# Designing a minibinder against an antibiotic biosynthesis monooxygenase

Target, antibiotic biosynthesis monooxygenase from Pseudomonadota: MPISIVSKLTCKDGKQAEMVLALKAMRTAVQENEPGTIFFLIHKCRKDPVAYYIVEQYADEEAGDAHGKSDAFKKSVDSLHEVVDKPPEHFSMDLIV

Starting minibinder: SKRLLTEKEIAAIKDEIYALVGAQSRTADKKNEVEAYMDEHGEDKKLEKLAERYSEIIQKLFNREMALAQILKENRKLYRREVLGIPN

Backbone model:
């Protein structure tokens, strides 16, 4: 019943440091306030210098839905407006193993 | 020129931004369903165009979200200058 999400964020060129700061702040807020989160991990793509990936896992759909409505998520949306270059992509997955 | 937004106006703009984010997510789900169907059953030009239309909708929603975010950004700059006395 765990739900995994991979999110691709495309950064405006030259804003990579700001993107990393914003993503780290979101991870901290999730860790402090959202106990249904199994993990929330921030990655820089090796091949694309402006691509960042968040790999997330929630205990169930309710925990994932709660994140999407959380104050932590809303604050992250606000701070990411300065750094995102195009619509984020999200890929939801069921855990097999 | 420009005036400071009220707290009520700021909240309304933020609510619209969050609604636009939700709409982007729901539209992306529909696009993913169309693409998953084609992956399983073969490509179809009508479904390819539908997926493209979903991408166009997502982009328009994102552009509107960014425009609203810019309004809030300009308001924060004005507040810093006019209320806090901080240079731009």
């Amino acid at each position: 019943m765990p739900i995994s999400i991979v999110s691709k964020l495309t950064c405006k060129d030259g804003k990579q440091a700001e993107m990393v700061l914003a993503l780290k702040a979101m991870r901290t807020a999730v860790q402090e306030n959202e106990p249904g989160t199994i993990f929330f991990l921030i990655h820089k793509c090796r091949k694309d210098p402006v691509a960042y990936y968040i790999v997330e896992q929630y205990a169930d759909e309710e925990a994932g839905d709660a994140h999407g409505k959380s104050d932590a998520f809303k604050k992250s949306v606000d701070s990411l407006h300065e750094v995102v270059d195009k619509p984020p992509e999200h890929f939801s997955m069921d855990l097999i193993v | 020129s420009k005036r400071l937004l009220t707290e009520k106006e700021i909240a309304a703009i933020k609510d619209e931004i969050y609604a636009l984010v939700g709409a982007q997510s729901r539209t992306a789900d529909k696009k993913n369903e169309v693409e998953a169907y084609m992956d399983e059953h073969g490509e179809d030009k009508k479904l390819e165009k539908l997926a493209e239309r979903y991408s166009e909708i997502i982009q328009k929603l994102f552009n509107r979200e960014m425009a609203l975010a810019q309004i809030l950004k300009e308001n924060r700059k004005l507040y810093r200058r006019e209320v806090l006395g901080i240079p731009n």

Nothing here was measured: the structures are computed models, and each effect on binding is a prediction drawn from how a structure prediction model judged the interface.

## The Pro87 loop and the His81 surface

The first candidate carries F62W. With this substitution, the binder may well bind the target just as before, by prediction. Phe62, on the binder's helix 2, lies against target loop residues Val84, Asp85, Lys86 and Pro87. Trp62 keeps most of that surface, giving up Asp85 and reaching Pro88. Probably one large aromatic ring simply does the other's job. The starting design remains the working design.

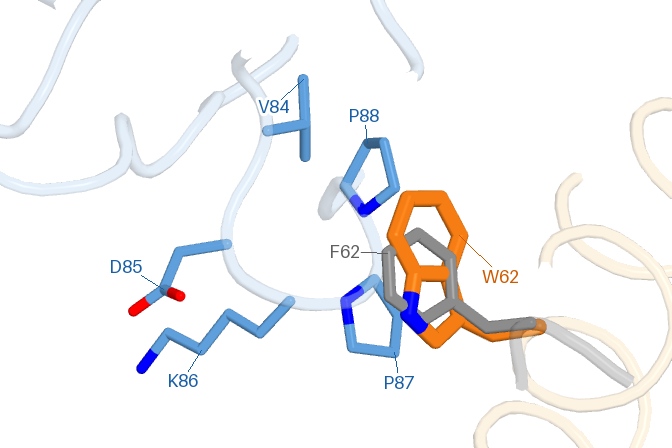
F62W, with the old side chain in gray, the new one in orange and target residues Val84, Asp85, Lys86, Pro87 and Pro88 in blue. These views use one predicted model apiece and draw its polar contacts as dashes; the text goes by what most predictions agree on, which may be fewer bonds.

The next candidate combines K14W + M66L. Together they are predicted to make binding much weaker. In the working design, binder Lys14 on helix 1 only grazes target Asp78, while Met66 on helix 2 rests against target His81. The model settles on no reliable placement for either new side chain. Trp14 gives up a positive charge near an acid, which may contribute, but the pair cannot be separated. The working design is unchanged.

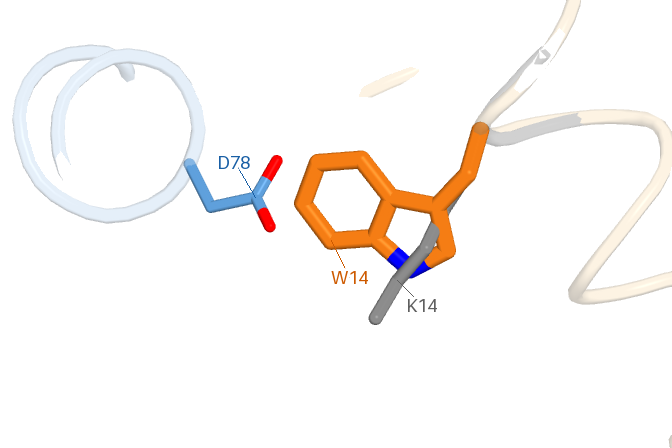
K14W laid onto the earlier design's pose, near target Asp78.

F62W returns, now as F62W + A69S. The pair renders the binder less potent at binding the target, according to the model. Trp62 touches only Lys86 and Pro87. Ser69, on helix 2, still meets target His81 and adds a hydrogen bond to it. Binder Asn32 gains a hydrogen bond to the backbone of His90, but Tyr18 loses its bond to Asp78. F62W alone was predicted neutral, so suspicion falls on the polar serine or on the combination. Neither substitution is kept.

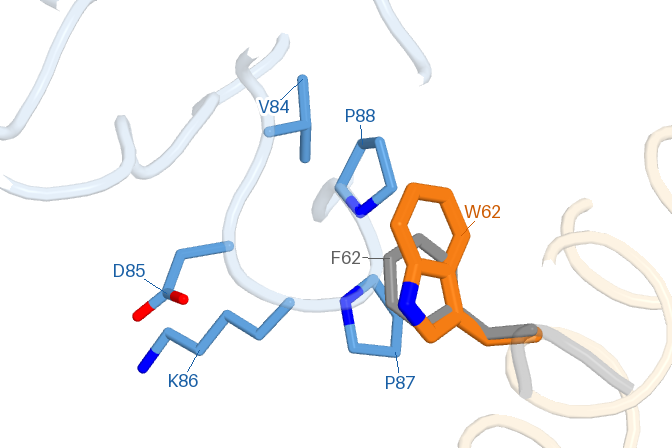
F62W in the candidate that also carries A69S, with target residues Val84 to Pro88.

R76H comes next, near the end of helix 2. With it, the binder may well bind the target just as before, the model suggests. Arg76 makes only slight contact with target Glu82, and His76 makes no steady contact at all. A side chain that contributes little probably costs little to replace. Arg76 stays.

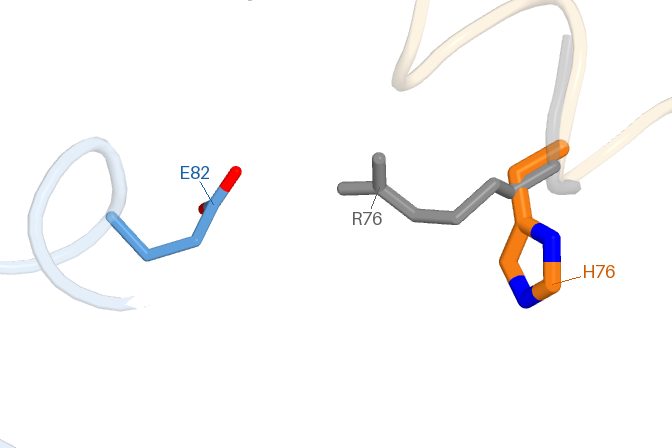
R76H, with target Glu82.

I17S + A69P changes both helices where they meet target His81. Binding is predicted to become much weaker. Ile17 and Ala69 both touch His81 in the working design; the model cannot place Ser17 or Pro69 with confidence. Proline tends to disrupt a helix, and serine is a smaller, more polar replacement for isoleucine, so either could be at fault. The working design stands.

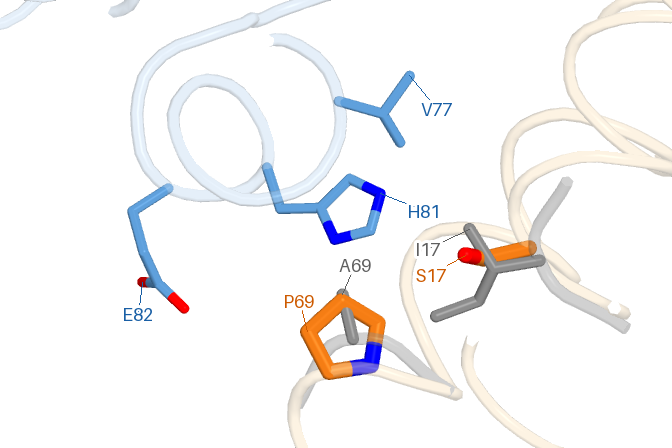
I17S and A69P, with target residues Val77, His81 and Glu82.

## Helix 1 beside Lys74, helix 2 beside His81 and Glu82

Y18K alters the middle of helix 1. It renders the binder less potent at binding the target, by prediction. Tyr18 lies over target Lys74 and Val77 and hydrogen-bonds to Asp78. Lys18 has no dependable modelled position. Its positive charge would sit in a neighborhood that already holds Lys74, a plausible reason for the loss. Tyr18 is retained.

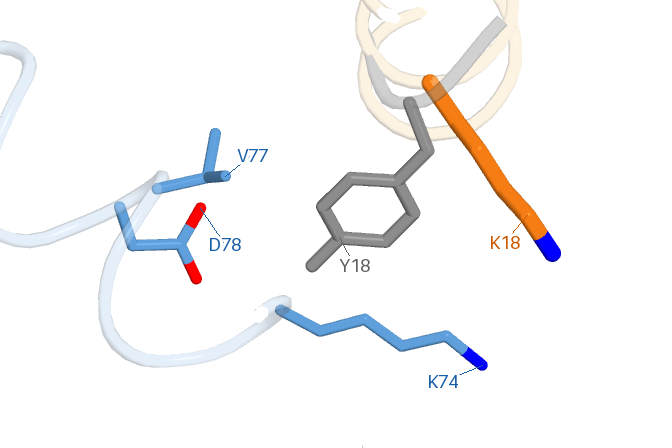
Y18K, with target residues Lys74, Val77 and Asp78.

A69L is tried alone. With it, the binder may well bind the target far less avidly, the model indicates. Ala69 sits snugly against target His81, and Leu69 finds no trustworthy placement there. The likely problem is size: leucine needs room that the close approach of helix 2 may not offer. Alanine remains.

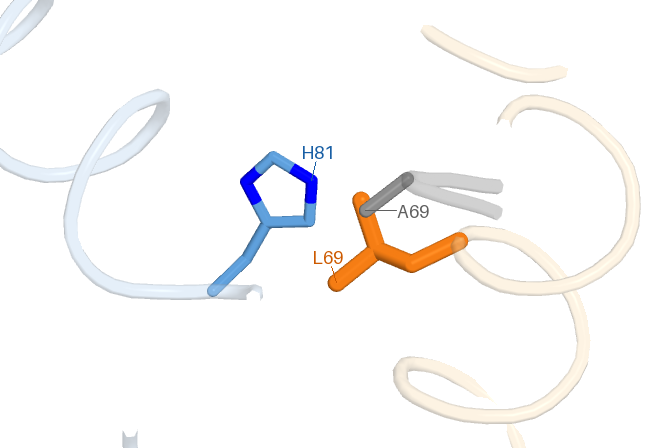
A69L, with target His81.

K73G removes a long side chain from helix 2. The model expects this to make binding weaker. Lys73 lies along target Glu82 and forms a salt bridge with it, whereas Gly73 has no steady contact with the target. Losing that charge pairing is the simplest explanation, though glycine also loosens helices. Lys73 is kept.

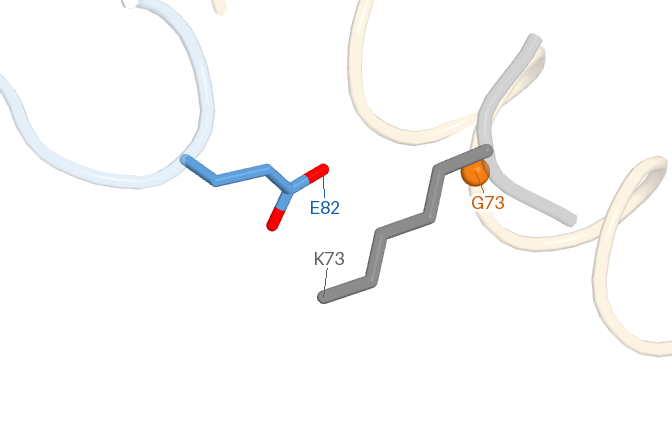
K73G, with target Glu82.

M66K puts a charge on helix 2 opposite His81. It renders the binder far less potent at binding the target, by prediction. Met66 offers His81 a flexible, nonpolar surface, but the position of Lys66 is left unresolved by the model. A charged group is probably a poor substitute for methionine in this contact. The working design keeps Met66.

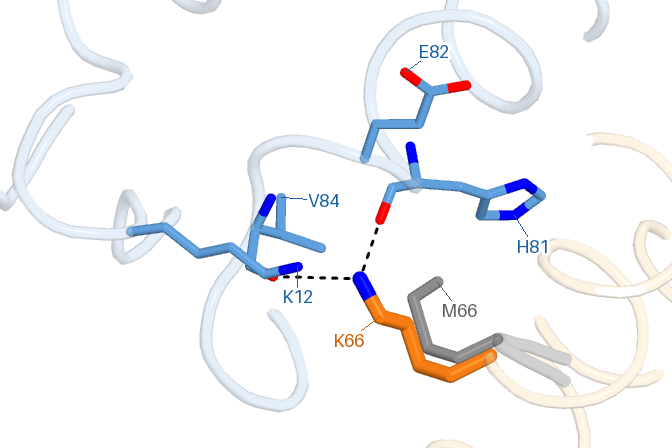
M66K, with target residues Lys12, His81, Glu82 and Val84.

## Helix 1 from Phe73 toward His90

Y18M + S25F changes two positions on helix 1. With both, the binder may well bind the target more avidly, according to the model. Met18 keeps Lys74 and Val77 and adds Phe73, but gives up the hydrogen bond to Asp78. Ser25 had no steady target contact; Phe25 reaches Phe73 and His90. Nearby, Asp29 gains a hydrogen bond to His90, and Asn32 gains one to the backbone of His90 while touching Phe91. The added nonpolar and aromatic contact probably helps, but credit cannot be divided. Both substitutions enter the working design.

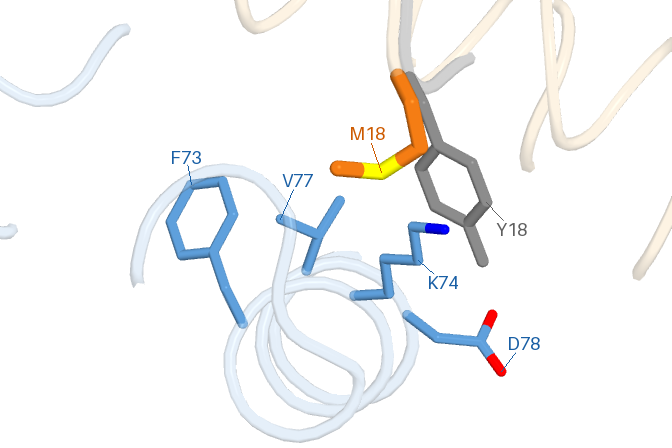
Y18M, with target residues Phe73, Lys74, Val77 and Asp78.

D29S + F62A tests both ends of the interface. The pair is predicted to make binding much weaker. Asp29 hydrogen-bonds to target His90, and Phe62 now covers Val84, Lys86, Pro87 and Pro88. Neither replacement has a confident position. Alanine is far too small to cover what phenylalanine did, which probably matters, but the share due to Ser29 is unknown. Neither is carried forward.

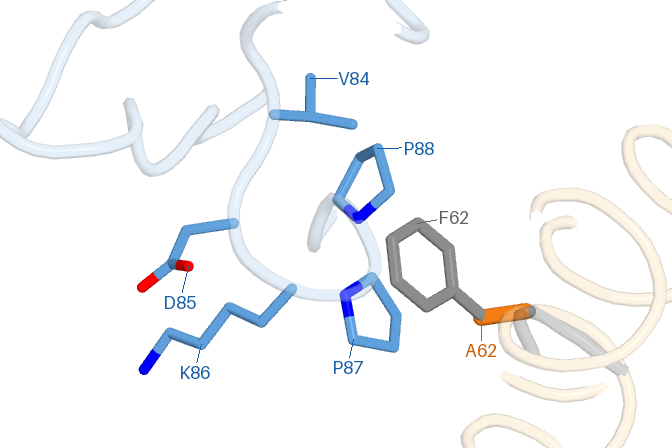
F62A laid onto the earlier design's pose, with target residues Val84 to Pro88.

S55D + F62W follows on helix 2. It renders the binder neither more nor less potent at binding the target, in the model's estimate. Residue 55 has no steady target contact before or after. Trp62 holds Lys86 and Pro87. Elsewhere, Phe25 exchanges Phe73 for Ile5, and Asp29 exchanges its hydrogen bond with His90 for one to Ser92. These shifts may offset one another. The working design stays as it was.

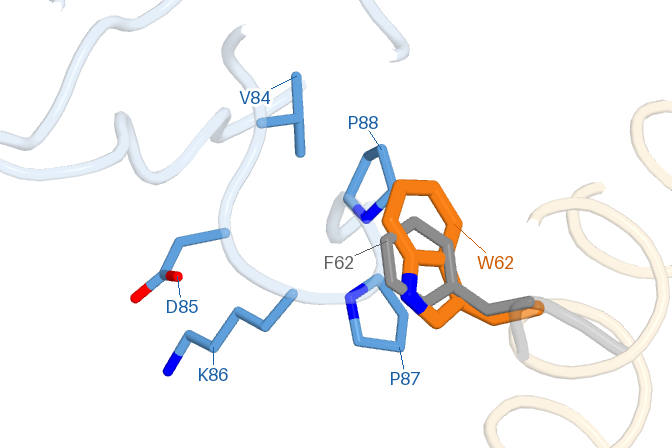
F62W in the candidate that also carries S55D, with target residues Val84 to Pro88.

E35K reverses a charge near the end of helix 1. With it, the binder may well bind the target just as before, by prediction. Neither Glu35 nor Lys35 has a steady contact with the target, so the swap probably happens too far from the interface to matter. Glu35 stays.

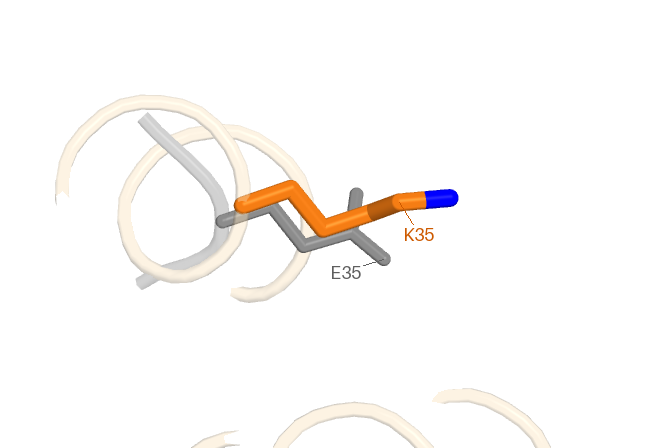
E35K, where no target residue is close enough to be drawn.

## Between the His81 surface and the His90 strand

F25V + A69Y exchanges one side chain for a smaller one and another for a larger. Binding is predicted to become weaker. Val25 keeps His90 but loses Phe73. Tyr69 touches His81 and Glu82 and hydrogen-bonds to Glu82, yet Ile17 loses His81 and Asp29 loses its bond to His90. The new contacts apparently do not repay those losses, though which substitution is responsible remains open. Phe25 and Ala69 are kept.

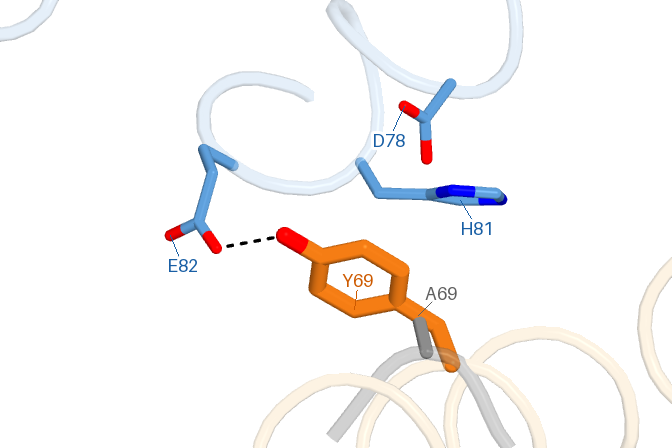
A69Y, with target residues Asp78, His81 and Glu82.

A69M tests a long, flexible side chain at the same place. It renders the binder far less potent at binding the target, the model predicts. Met69 touches both Val77 and His81, but Ile17 loses His81, Glu65 loses its hydrogen bond to His81, and Asp29 loses the one to His90. The added bulk probably disturbs neighbors that share this surface. Ala69 remains.

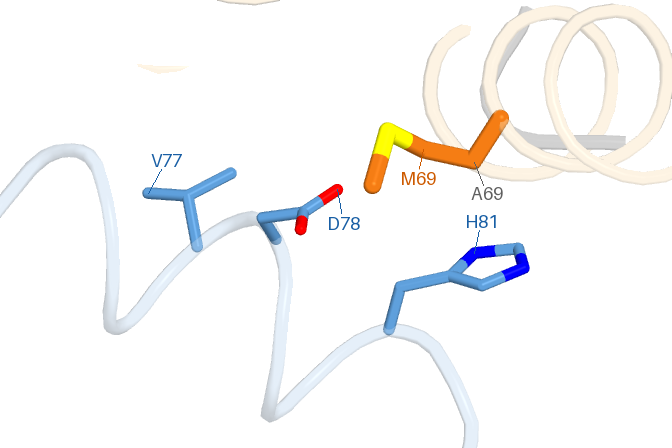
A69M, with target residues Val77, Asp78 and His81.

F25E + K73M changes charge on both helices. With the pair, the binder may well bind the target less avidly, by prediction. Glu25 makes no steady contact where Phe25 met Phe73 and His90. Met73 still touches Glu82 but cannot form the salt bridge, and Asn32 loses its bond to the backbone of His90. Losing an aromatic contact and a charge pairing could each contribute. The working design is unchanged.

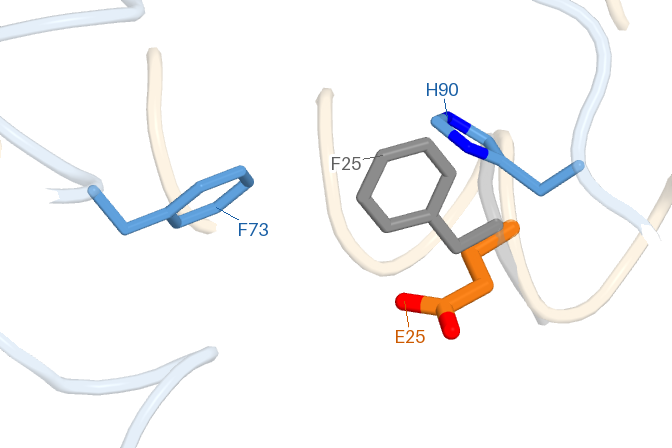
F25E, with target residues Phe73 and His90.

F25K + F62W is next. The model expects it to make binding weaker. Trp62 covers the same loop residues as Phe62, while Lys25 retains only His90. Lys14 gains a salt bridge with Asp78 and Arg76 touches Asp78, but Met18 loses Val77 and Asp29 loses its bond to His90. Since F62W alone was predicted neutral in the starting design, the loss of the aromatic ring at position 25 is the likelier cause, though this is not isolated. Neither is adopted.

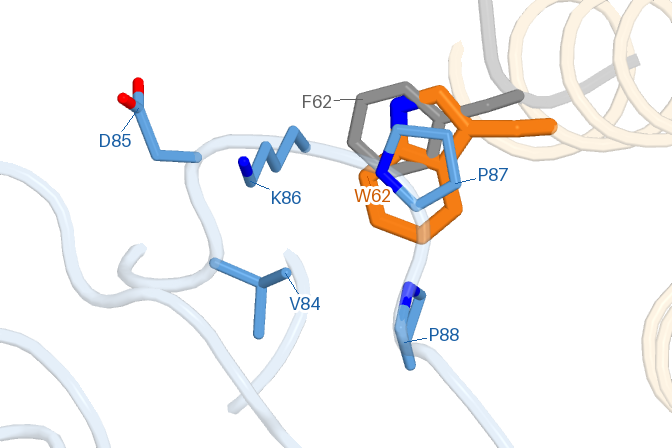
F62W in the candidate that also carries F25K, with target residues Val84 to Pro88.

## Helix 1 at its His90 and Lys74 contacts

A28V adds a little bulk to helix 1. It renders the binder far more potent at binding the target, by prediction. Ala28 scarcely reaches target His90, whereas Val28 rests against it. Phe25 gives up Phe73 but keeps His90. Fuller nonpolar cover of His90 is a reasonable explanation, although so few changed contacts do not account for the size of the effect. Val28 joins Met18 and Phe25 in the working design.

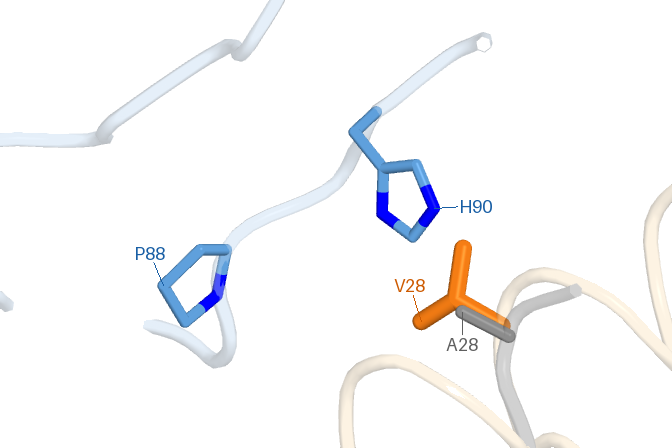
A28V, with target residues Pro88 and His90.

M18R returns to the middle of helix 1. With it, the binder may well bind the target less avidly, the model suggests. Met18 touches Phe73, Lys74 and Val77; Arg18 keeps only Lys74, and places a like charge close to it. Repulsion and lost nonpolar contact both plausibly contribute. Met18 is retained.

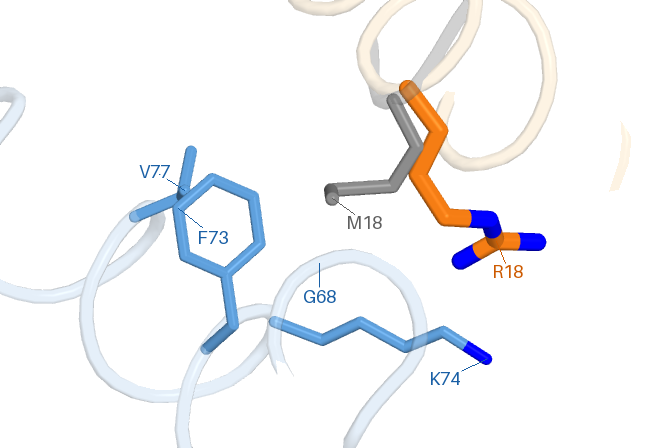
M18R, with target residues Gly68, Phe73, Lys74 and Val77.

## What this target wants from a binder

The best design is the starting minibinder with Y18M + S25F + A28V, predicted to bind far more strongly than the start.

Final minibinder: SKRLLTEKEIAAIKDEIMALVGAQFRTVDKKNEVEAYMDEHGEDKKLEKLAERYSEIIQKLFNREMALAQILKENRKLYRREVLGIPN

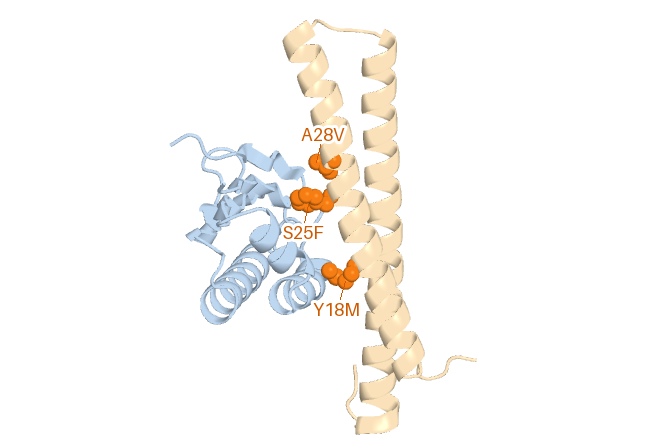
The whole final complex, with the target in pale blue, the binder in pale orange and the side chains that differ from the start as orange spheres.

The predictions favor two helices that share the work. On helix 1, position 18 suits an uncharged side chain that can lie over Phe73, Lys74 and Val77; lysine and arginine both lower predicted binding beside Lys74. Position 25 appears to want phenylalanine, since valine, glutamate and lysine all occur in weaker candidates, though always with a second substitution. Valine at 28 is the clearest gain, against His90. Asp29 and Asn32 add polar contacts to the same strand, but Asp29 was changed only alongside F62A, and Asn32 never was.

On helix 2, the predictions favor keeping Ala69 small against His81: leucine and methionine each cost a great deal alone, and no other replacement tried there helped, though those came in pairs. Met66 is best left nonpolar and flexible, and Lys73 positively charged to meet Glu82. Position 62 wants a large aromatic ring over the Pro87 loop, where phenylalanine and tryptophan look interchangeable. Positions 35 and 76 look tolerant, so changes there promise little.